Researcher: The target is D-alanine--poly(phosphoribitol) ligase subunit 2: MENEILALFEKVLSRKVGFHDELIESDILDSILAVDMVLEVQDVYGCMIPPTDVATVLKTPADLARYIEGNR

The starting antibody Fv, numbered sequentially along each chain, is: VH: QVQLVQSGAEVKKPGASVKVSCKASGYTFTSYHIHWVRQAPGQGLEWMGYISPNSGRKNYHQNFKDRVTMTRDTSISTAYMELSRLRSDDTAVYYCARGSPTDGLILAMDPWGQGTTVTVSS VL: DIVMSQSPSSLSASVGDRVTITCKSSQSIYLYWYDENLLAWYQQKPGKSPKLLIYWASNRLSGVPDRFSGSGSGTDFTLTISSLQPEDFATYYCQQDYRLYTFGQGTKLEIK

Predicted structure:
């Protein structure tokens, strides 16, 4: 799961990120990129991320991995 | 008033490069994405890419990513687009446009700069 | 890329006419996150830069006359001008910003 999630972020961000890197408060994941990630997660995993949860679910790649595992 | 003012017209030979500037005023420059869009004579609009002035992050359309460089200077609220290895079919009007806020909802492009005509001829 | 197809490519109309221009996307551009379709309409007059009219398929930008309206969802969208004025003769573009950014090829509206 970890390598798949990191590859997904690398695809959207056009840069590598660490599994525990904070993405929201650092401004790595801005308004456009957040929507792009939400759409990729929907396409690849069939998971929907409510707008109210995005700051928690996309905070780190590890948080996204946990969310996907919990919403299979 | 929110305004984007672009640099003047350019005439270039094939193989050269062109750098177009886009100076923003009337809003917080670092809070909004800047898009670059071109229009060949008699043709439609073609999206080239965007830059986030806050982070400097770019996203280029695949057709341009080998040849385009988008940069900004936040101290003078100015975005730049440089296109290298020019060809005659790069003759177009090049627009900058303000896109979505970096922290907010995705919105359309408003306003647009006045456009910069680039003519590539041998 | 999401392909945006406009119809017609050109049309002639008279002042006072009602005009519809359609735009079709190659896939749905509905963003569940906003509950909105991420489609914009622009007006461009000869020698001028594009001017935003409508965003999110149906939201008129402040200062745009109410004779302009947008509708549609998913893949099928329409711009309507309810009573043409002389200043409305221009080229109109749709544009999606759901996945990257693509413009329709344009619809040229000419005076009859």
């Amino acid at each position: 799961m970890e390598n798949e999630i990191l590859a997904l972020f690398e695809k959207v961000l056009s840069r590598k990120v660490g599994f525990h890197d904070e993405l929201i408060e650092s401004d790595i994941l801005d308004s456009i990129l957040a929507v792009d990630m939400v759409l990729e997660v929907q396409d690849v995993y069939g998971c929907m991320i409510p707008p109210t949860d995005v700051a928690t679910v996309l905070k780190t790649p590890a948080d996204l991995a946990r969310y996907i595992e919990g919403n299979r | 008033q929110v305004q984007l003012v672009q640099s003047g017209a350019e005439v270039k030979k094939p193989g050269a490069s062109v750098k177009v500037s886009c100076k923003a005023s009337g809003y917080t420059f670092t809070s909004y994405h800047i898009h670059w869009v071109r229009q060949a004579p008699g043709q439609g609009l073609e999206w080239m890419g965007y830059i986030s002035p806050n982070s400097g992050r770019k996203n280029y359309h695949q057709n341009f990513k080998d040849r385009v460089t988008m940069t900004r200077d936040t101290s003078i609220s100015t975005a730049y687009m440089e296109l290298s290895r020019l060809r005659s079919d790069d003759t177009a009007v090049y627009y900058c446009a303000r896109g979505s806020p970096t922290d907010g909802l995705i919105l359309a492009m408003d306003p647009w700069g006045q456009g910069t005509t680039v003519t590539v001829s041998s | 890329d999401i392909v945006m197809s406009q119809s017609p490519s050109s049309l002639s109309a008279s002042v006072g006419d009602r005009v519809t221009i359609t735009c079709k996307s190659s896939q749905s551009i509905y963003l569940y996150w906003y509950d909105e379709n991420l489609l914009a309409w622009y007006q461009q007059k000869p020698g001028k830069s594009p001017k935003l009219l409508i965003y999110w398929a149906s939201n008129r930008l402040s200062g745009v006359p109410d004779r302009f309206s947008g509708s549609g969802s998913g893949t099928d969208f329409t711009l309507t001008i309810s009573s043409l004025q002389p200043e409305d003769f221009a080229t109109y573009y749709c544009q999606q910003d759901y996945r990257l950014y693509t413009f329709g090829q344009g619809t040229k509206l000419e005076i009859k």

Modeller: All structures and outcomes here are computed rather than measured, with binding judged by how a model scores the interface.

Researcher: What does heavy-chain L107R, in CDR-H3, do in the first round?

Modeller: It ranks about level with the start, which remains the reference. Leucine has no stable contact, whereas arginine lies against target I32 and forms a salt bridge with target D36. Heavy-chain Y50 and I106 lose their hydrophobic contacts, so gains and losses may cancel.

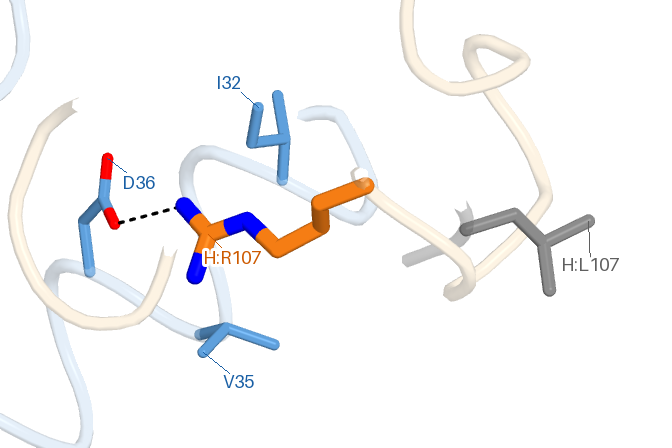
Heavy-chain L107R beside target I32, V35 and D36, with the old side chain gray, the new one orange and target residues blue. The close-ups each come from a single predicted structure, whose polar contacts are dashed; the discussion ignores those that don't recur across predictions.

Researcher: And heavy-chain H33Y/R57Q with light-chain W33F?

Modeller: The ranking hardly moves. Heavy-chain Y33 keeps histidine's hydrogen bond to target D30 and adds bonds to the target backbone, while heavy-chain Q57 still meets target L33. Light-chain F33 covers much the same nonpolar patch as tryptophan. Each replacement seems to preserve the old role.

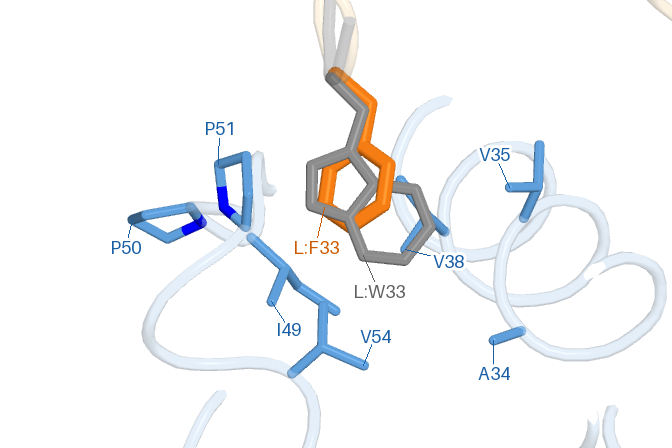
Light-chain W33F with target V35, V38, P50, P51 and V54.

Researcher: What about heavy-chain P101R?

Modeller: It ranks far lower. The backbone of this CDR-H3 proline hydrogen-bonds to target S31, and its rigid ring may shape the loop for that bond. The variant cannot be placed reliably, so arginine's contacts are unknown.

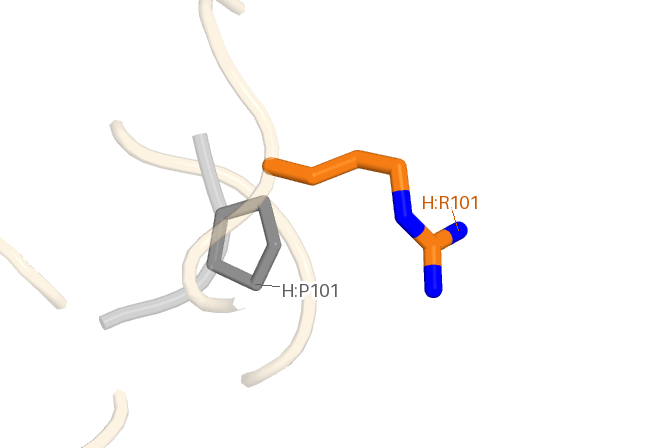
Heavy-chain P101R, with no target residue near enough to draw.

Researcher: How does heavy-chain I106R fare?

Modeller: Predicted binding is essentially unchanged. Isoleucine's contacts with target I32 and V35 give way to a salt bridge with target D36, and heavy-chain P101 loses its bond to target S31. The charge pair may only compensate for what is lost.

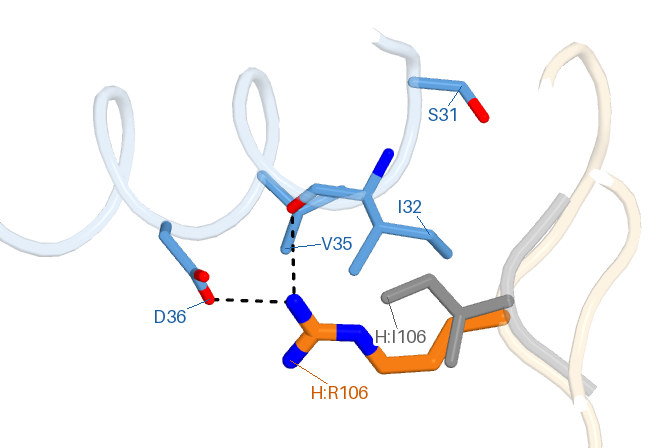
Heavy-chain I106R near target S31, I32, V35 and D36.

Researcher: What happens with light-chain Y32F/Y34F/Y98V?

Modeller: That combination is inferior by the score. In the reference, light-chain Y32 rests against target V38, Q42 and M48 and hydrogen-bonds to the backbone of target I49. Light-chain Y34 grazes target V35, and light-chain Y98 meets target L39. Removing the hydroxyl from light-chain Y32 could matter, but the variant has no trustworthy structure and the changes are not separated.

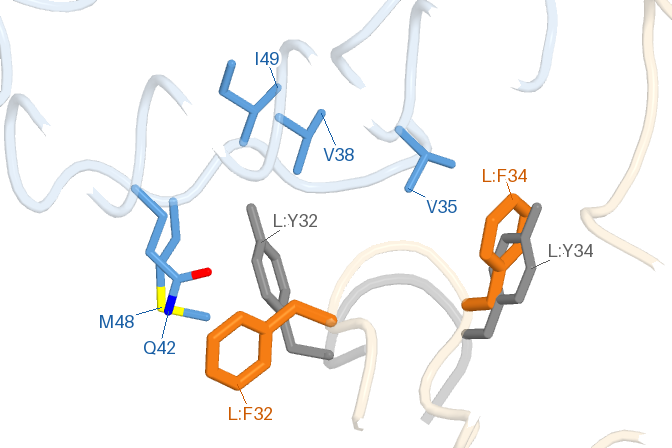
Light-chain Y32F/Y34F laid onto the reference pose, with target V35, V38, Q42, M48 and I49.

Researcher: And heavy-chain D103R with light-chain Y32F/R99D?

Modeller: It is predicted to bind more weakly. Heavy-chain D103 only skims target S31, but light-chain R99 forms salt bridges with target E40 and D43, which aspartate might repel. The light-chain Y32 hydroxyl is also gone again. With the variant's placement uncertain, these remain possible causes.

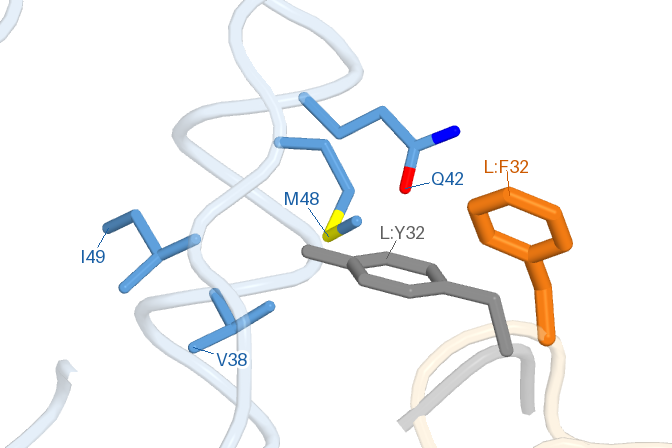
Light-chain Y32F with target V38, Q42, M48 and I49.

Researcher: What does heavy-chain R57L do?

Modeller: It ranks about the same. This CDR-H2 position exchanges contact with target L33 for target I28, one nonpolar partner for another. The start is still the reference.

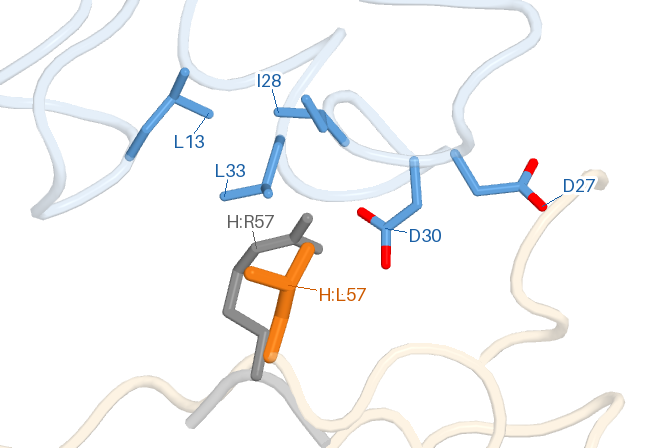
Heavy-chain R57L among target L13, D27, I28, D30 and L33.

Researcher: How about light-chain Y101W?

Modeller: It is predicted to bind far more tightly and becomes the reference. In CDR-L3, tyrosine scarcely reaches target I32, whereas tryptophan settles against it. Light-chain Y34 also closes onto target V35. The larger ring probably buries more of this hydrophobic helix surface.

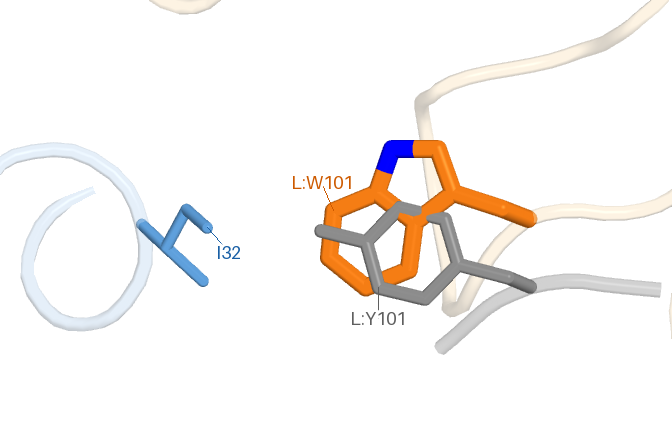
Light-chain Y101W beside target I32.

Researcher: With that tryptophan carried forward, what does heavy-chain L107R do?

Modeller: It ranks far lower. Unlike leucine, arginine engages target V35 and pairs with target D36. However, heavy-chain I106 loses target I32 and V35, and light-chain Y34 loses target V35. Disturbed packing may outweigh the salt bridge here.

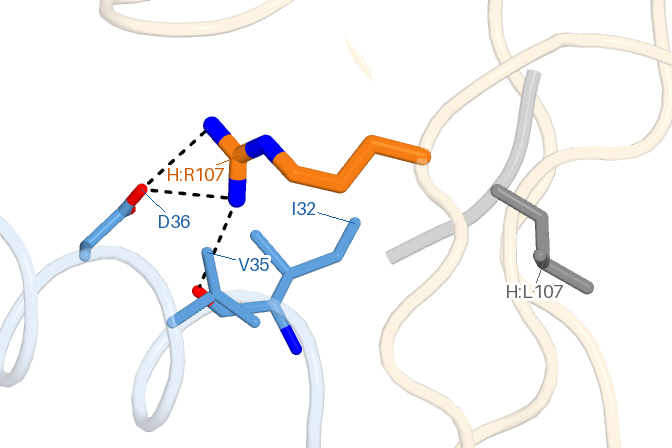
Heavy-chain L107R with target I32, V35 and D36, the old binder laid onto the new pose.

Researcher: And light-chain Y32R?

Modeller: It is predicted to bind much more weakly. Of tyrosine's partners, arginine keeps only target M48, giving up V38, Q42 and the backbone bond to I49. Light-chain R99 also loses its salt bridge with target E40. A flexible, charged side chain seems a poor substitute for the ring and hydroxyl.

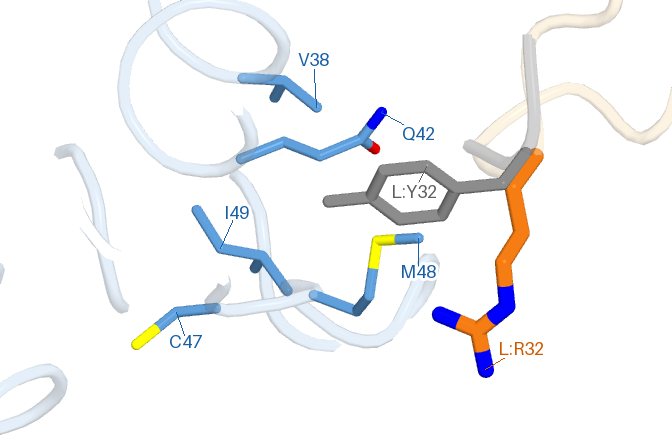
Light-chain Y32R with target V38, Q42, C47, M48 and I49.

Researcher: What comes of heavy-chain T102I with light-chain W33I/Y98L?

Modeller: This set is superior by the score, and all three changes enter the reference. Heavy-chain I102 keeps the backbone bond to target S31 and adds contact with target D27. Light-chain I33 retains target V38, P51 and V54 but releases A34 and V35, while light-chain L98 still meets target L39. Heavy-chain S52 gains a hydrogen bond to target D30, though some other contacts disappear. No single change can take the credit.

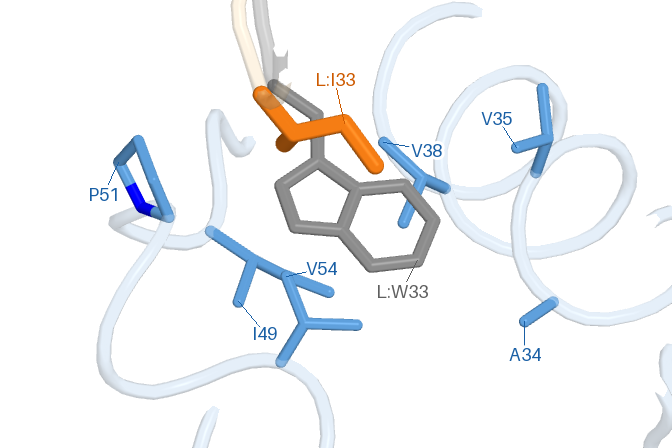
Light-chain W33I with target A34, V35, V38, P51 and V54.

Researcher: How does heavy-chain R57L fare on this reference?

Modeller: It is about equal by the score and is not kept. Leucine preserves contact with target L33 but lacks arginine's hydrogen bond to the backbone of target V12. The bond from heavy-chain S52 to target D30 also goes, suggesting that neither contributes much.

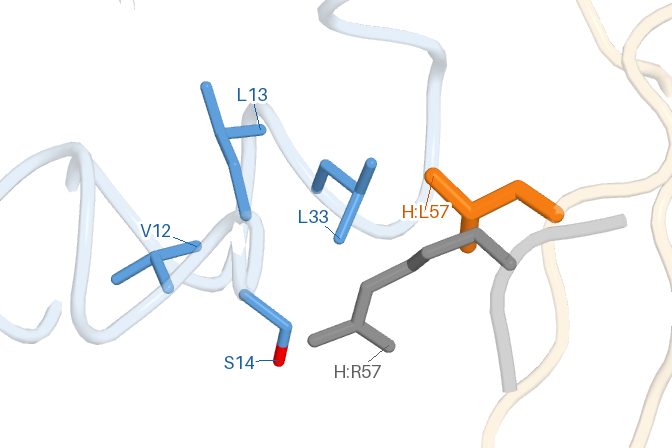
Heavy-chain R57L near target V12, L13, S14 and L33.

Researcher: And heavy-chain L107R in this setting?

Modeller: Here it ranks higher and joins the reference. Where leucine has no lasting partner, arginine lies against target V35, without a salt bridge to target D36. Heavy-chain I102 and G104 gain backbone hydrogen bonds to target S31, and light-chain Y34 regains target V35, although heavy-chain I106 loses target I32. Perhaps the smaller light-chain I33 leaves room around target V35, but no round isolates that. Similar bonds to target S31 appear when this change ranks far lower, so they alone cannot explain the reversal.

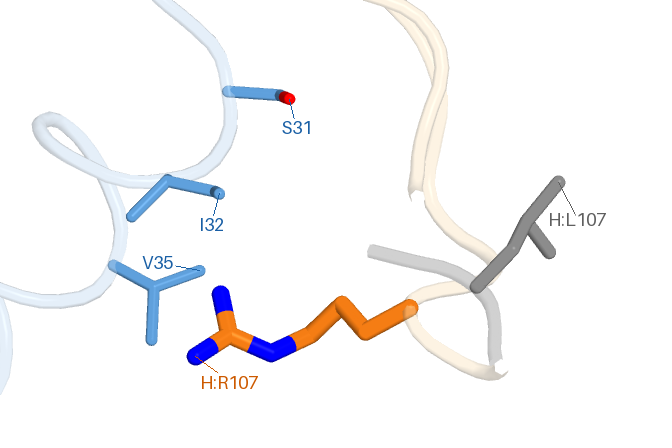
Heavy-chain L107R with target S31, I32 and V35.

Researcher: What about light-chain Y32M?

Modeller: It is far inferior by the score. Methionine holds target M48 but loses tyrosine's contacts with target V38 and I49, including the backbone hydrogen bond. Hydrophobicity alone appears insufficient at this CDR-L1 position.

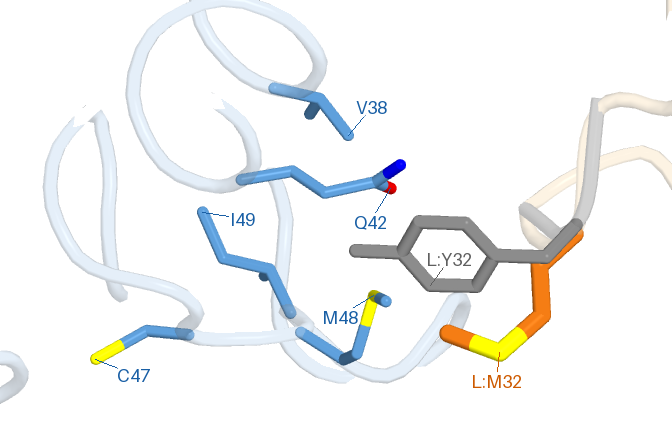
Light-chain Y32M with target V38, Q42, C47, M48 and I49.

Researcher: What is the effect of heavy-chain D103L?

Modeller: The variant ranks lower. Aspartate only brushes target S31, and leucine makes similarly faint contact with target D27 and S31. The contacts do not explain the drop.

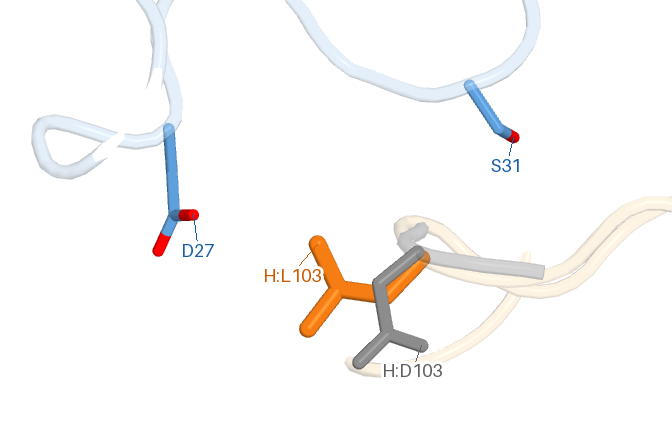
Heavy-chain D103L near target D27 and S31.

Researcher: And heavy-chain P101L with light-chain I33V/Y34R?

Modeller: That variant is predicted to bind far more weakly. Heavy-chain L101 lacks proline's backbone bond to target S31, and light-chain R34 loses tyrosine's contact with target V35. Light-chain V33 keeps target V38 and P51. A new salt bridge from heavy-chain R107 to target D36 apparently cannot compensate, though the cost of each change is unresolved.

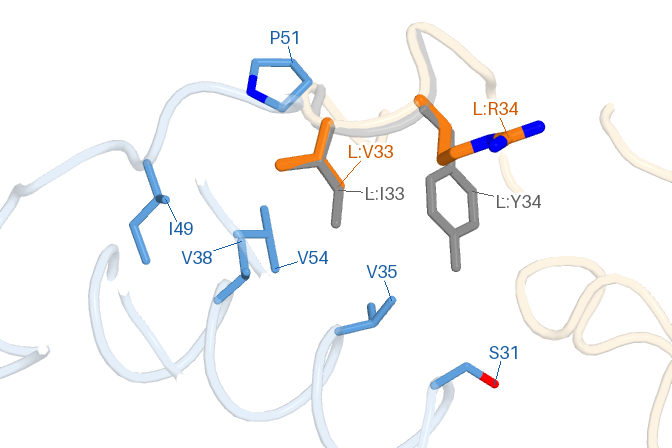
Light-chain I33V/Y34R with target V35, V38, I49, P51 and V54.

Researcher: Which design ranks highest overall?

Modeller: The one carrying heavy-chain T102I/L107R and light-chain W33I/Y98L/Y101W. It ranks far higher than the start, and its interface is predicted with confidence. Its sequence is: VH: QVQLVQSGAEVKKPGASVKVSCKASGYTFTSYHIHWVRQAPGQGLEWMGYISPNSGRKNYHQNFKDRVTMTRDTSISTAYMELSRLRSDDTAVYYCARGSPIDGLIRAMDPWGQGTTVTVSS VL: DIVMSQSPSSLSASVGDRVTITCKSSQSIYLYIYDENLLAWYQQKPGKSPKLLIYWASNRLSGVPDRFSGSGSGTDFTLTISSLQPEDFATYYCQQDLRLWTFGQGTKLEIK

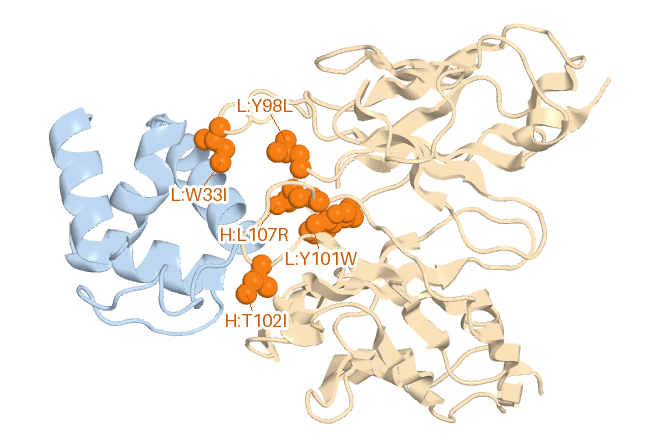
The whole final complex, with the target pale blue, the binder pale orange and side chains that differ from the start as orange spheres.

Researcher: What does this target want from a binder?

Modeller: The predictions favor covering its hydrophobic helix surface. Target I32 takes tryptophan at light-chain 101, alongside heavy-chain H33 and Y50. Target V35 is covered by light-chain L31 and Y34 and heavy-chain R107. Aliphatic side chains suffice at light-chain 33, facing target V38 and P51, and at light-chain 98, facing target L39, at least in the combination tried.

They also favor well-placed polar groups: tyrosine at light-chain 32 for the backbone of target I49, and a CDR-H3 backbone that bonds to target S31, with proline at heavy-chain 101. A positive charge at light-chain 99 probably suits target D43, while heavy-chain 57 tolerates the substitutions tried.

They argue against replacing light-chain Y32, heavy-chain P101 or heavy-chain D103, and against trading hydrophobic packing for a salt bridge to target D36, which never accompanies a higher rank. Arginine at heavy-chain 107 is favored only with the other retained changes in place.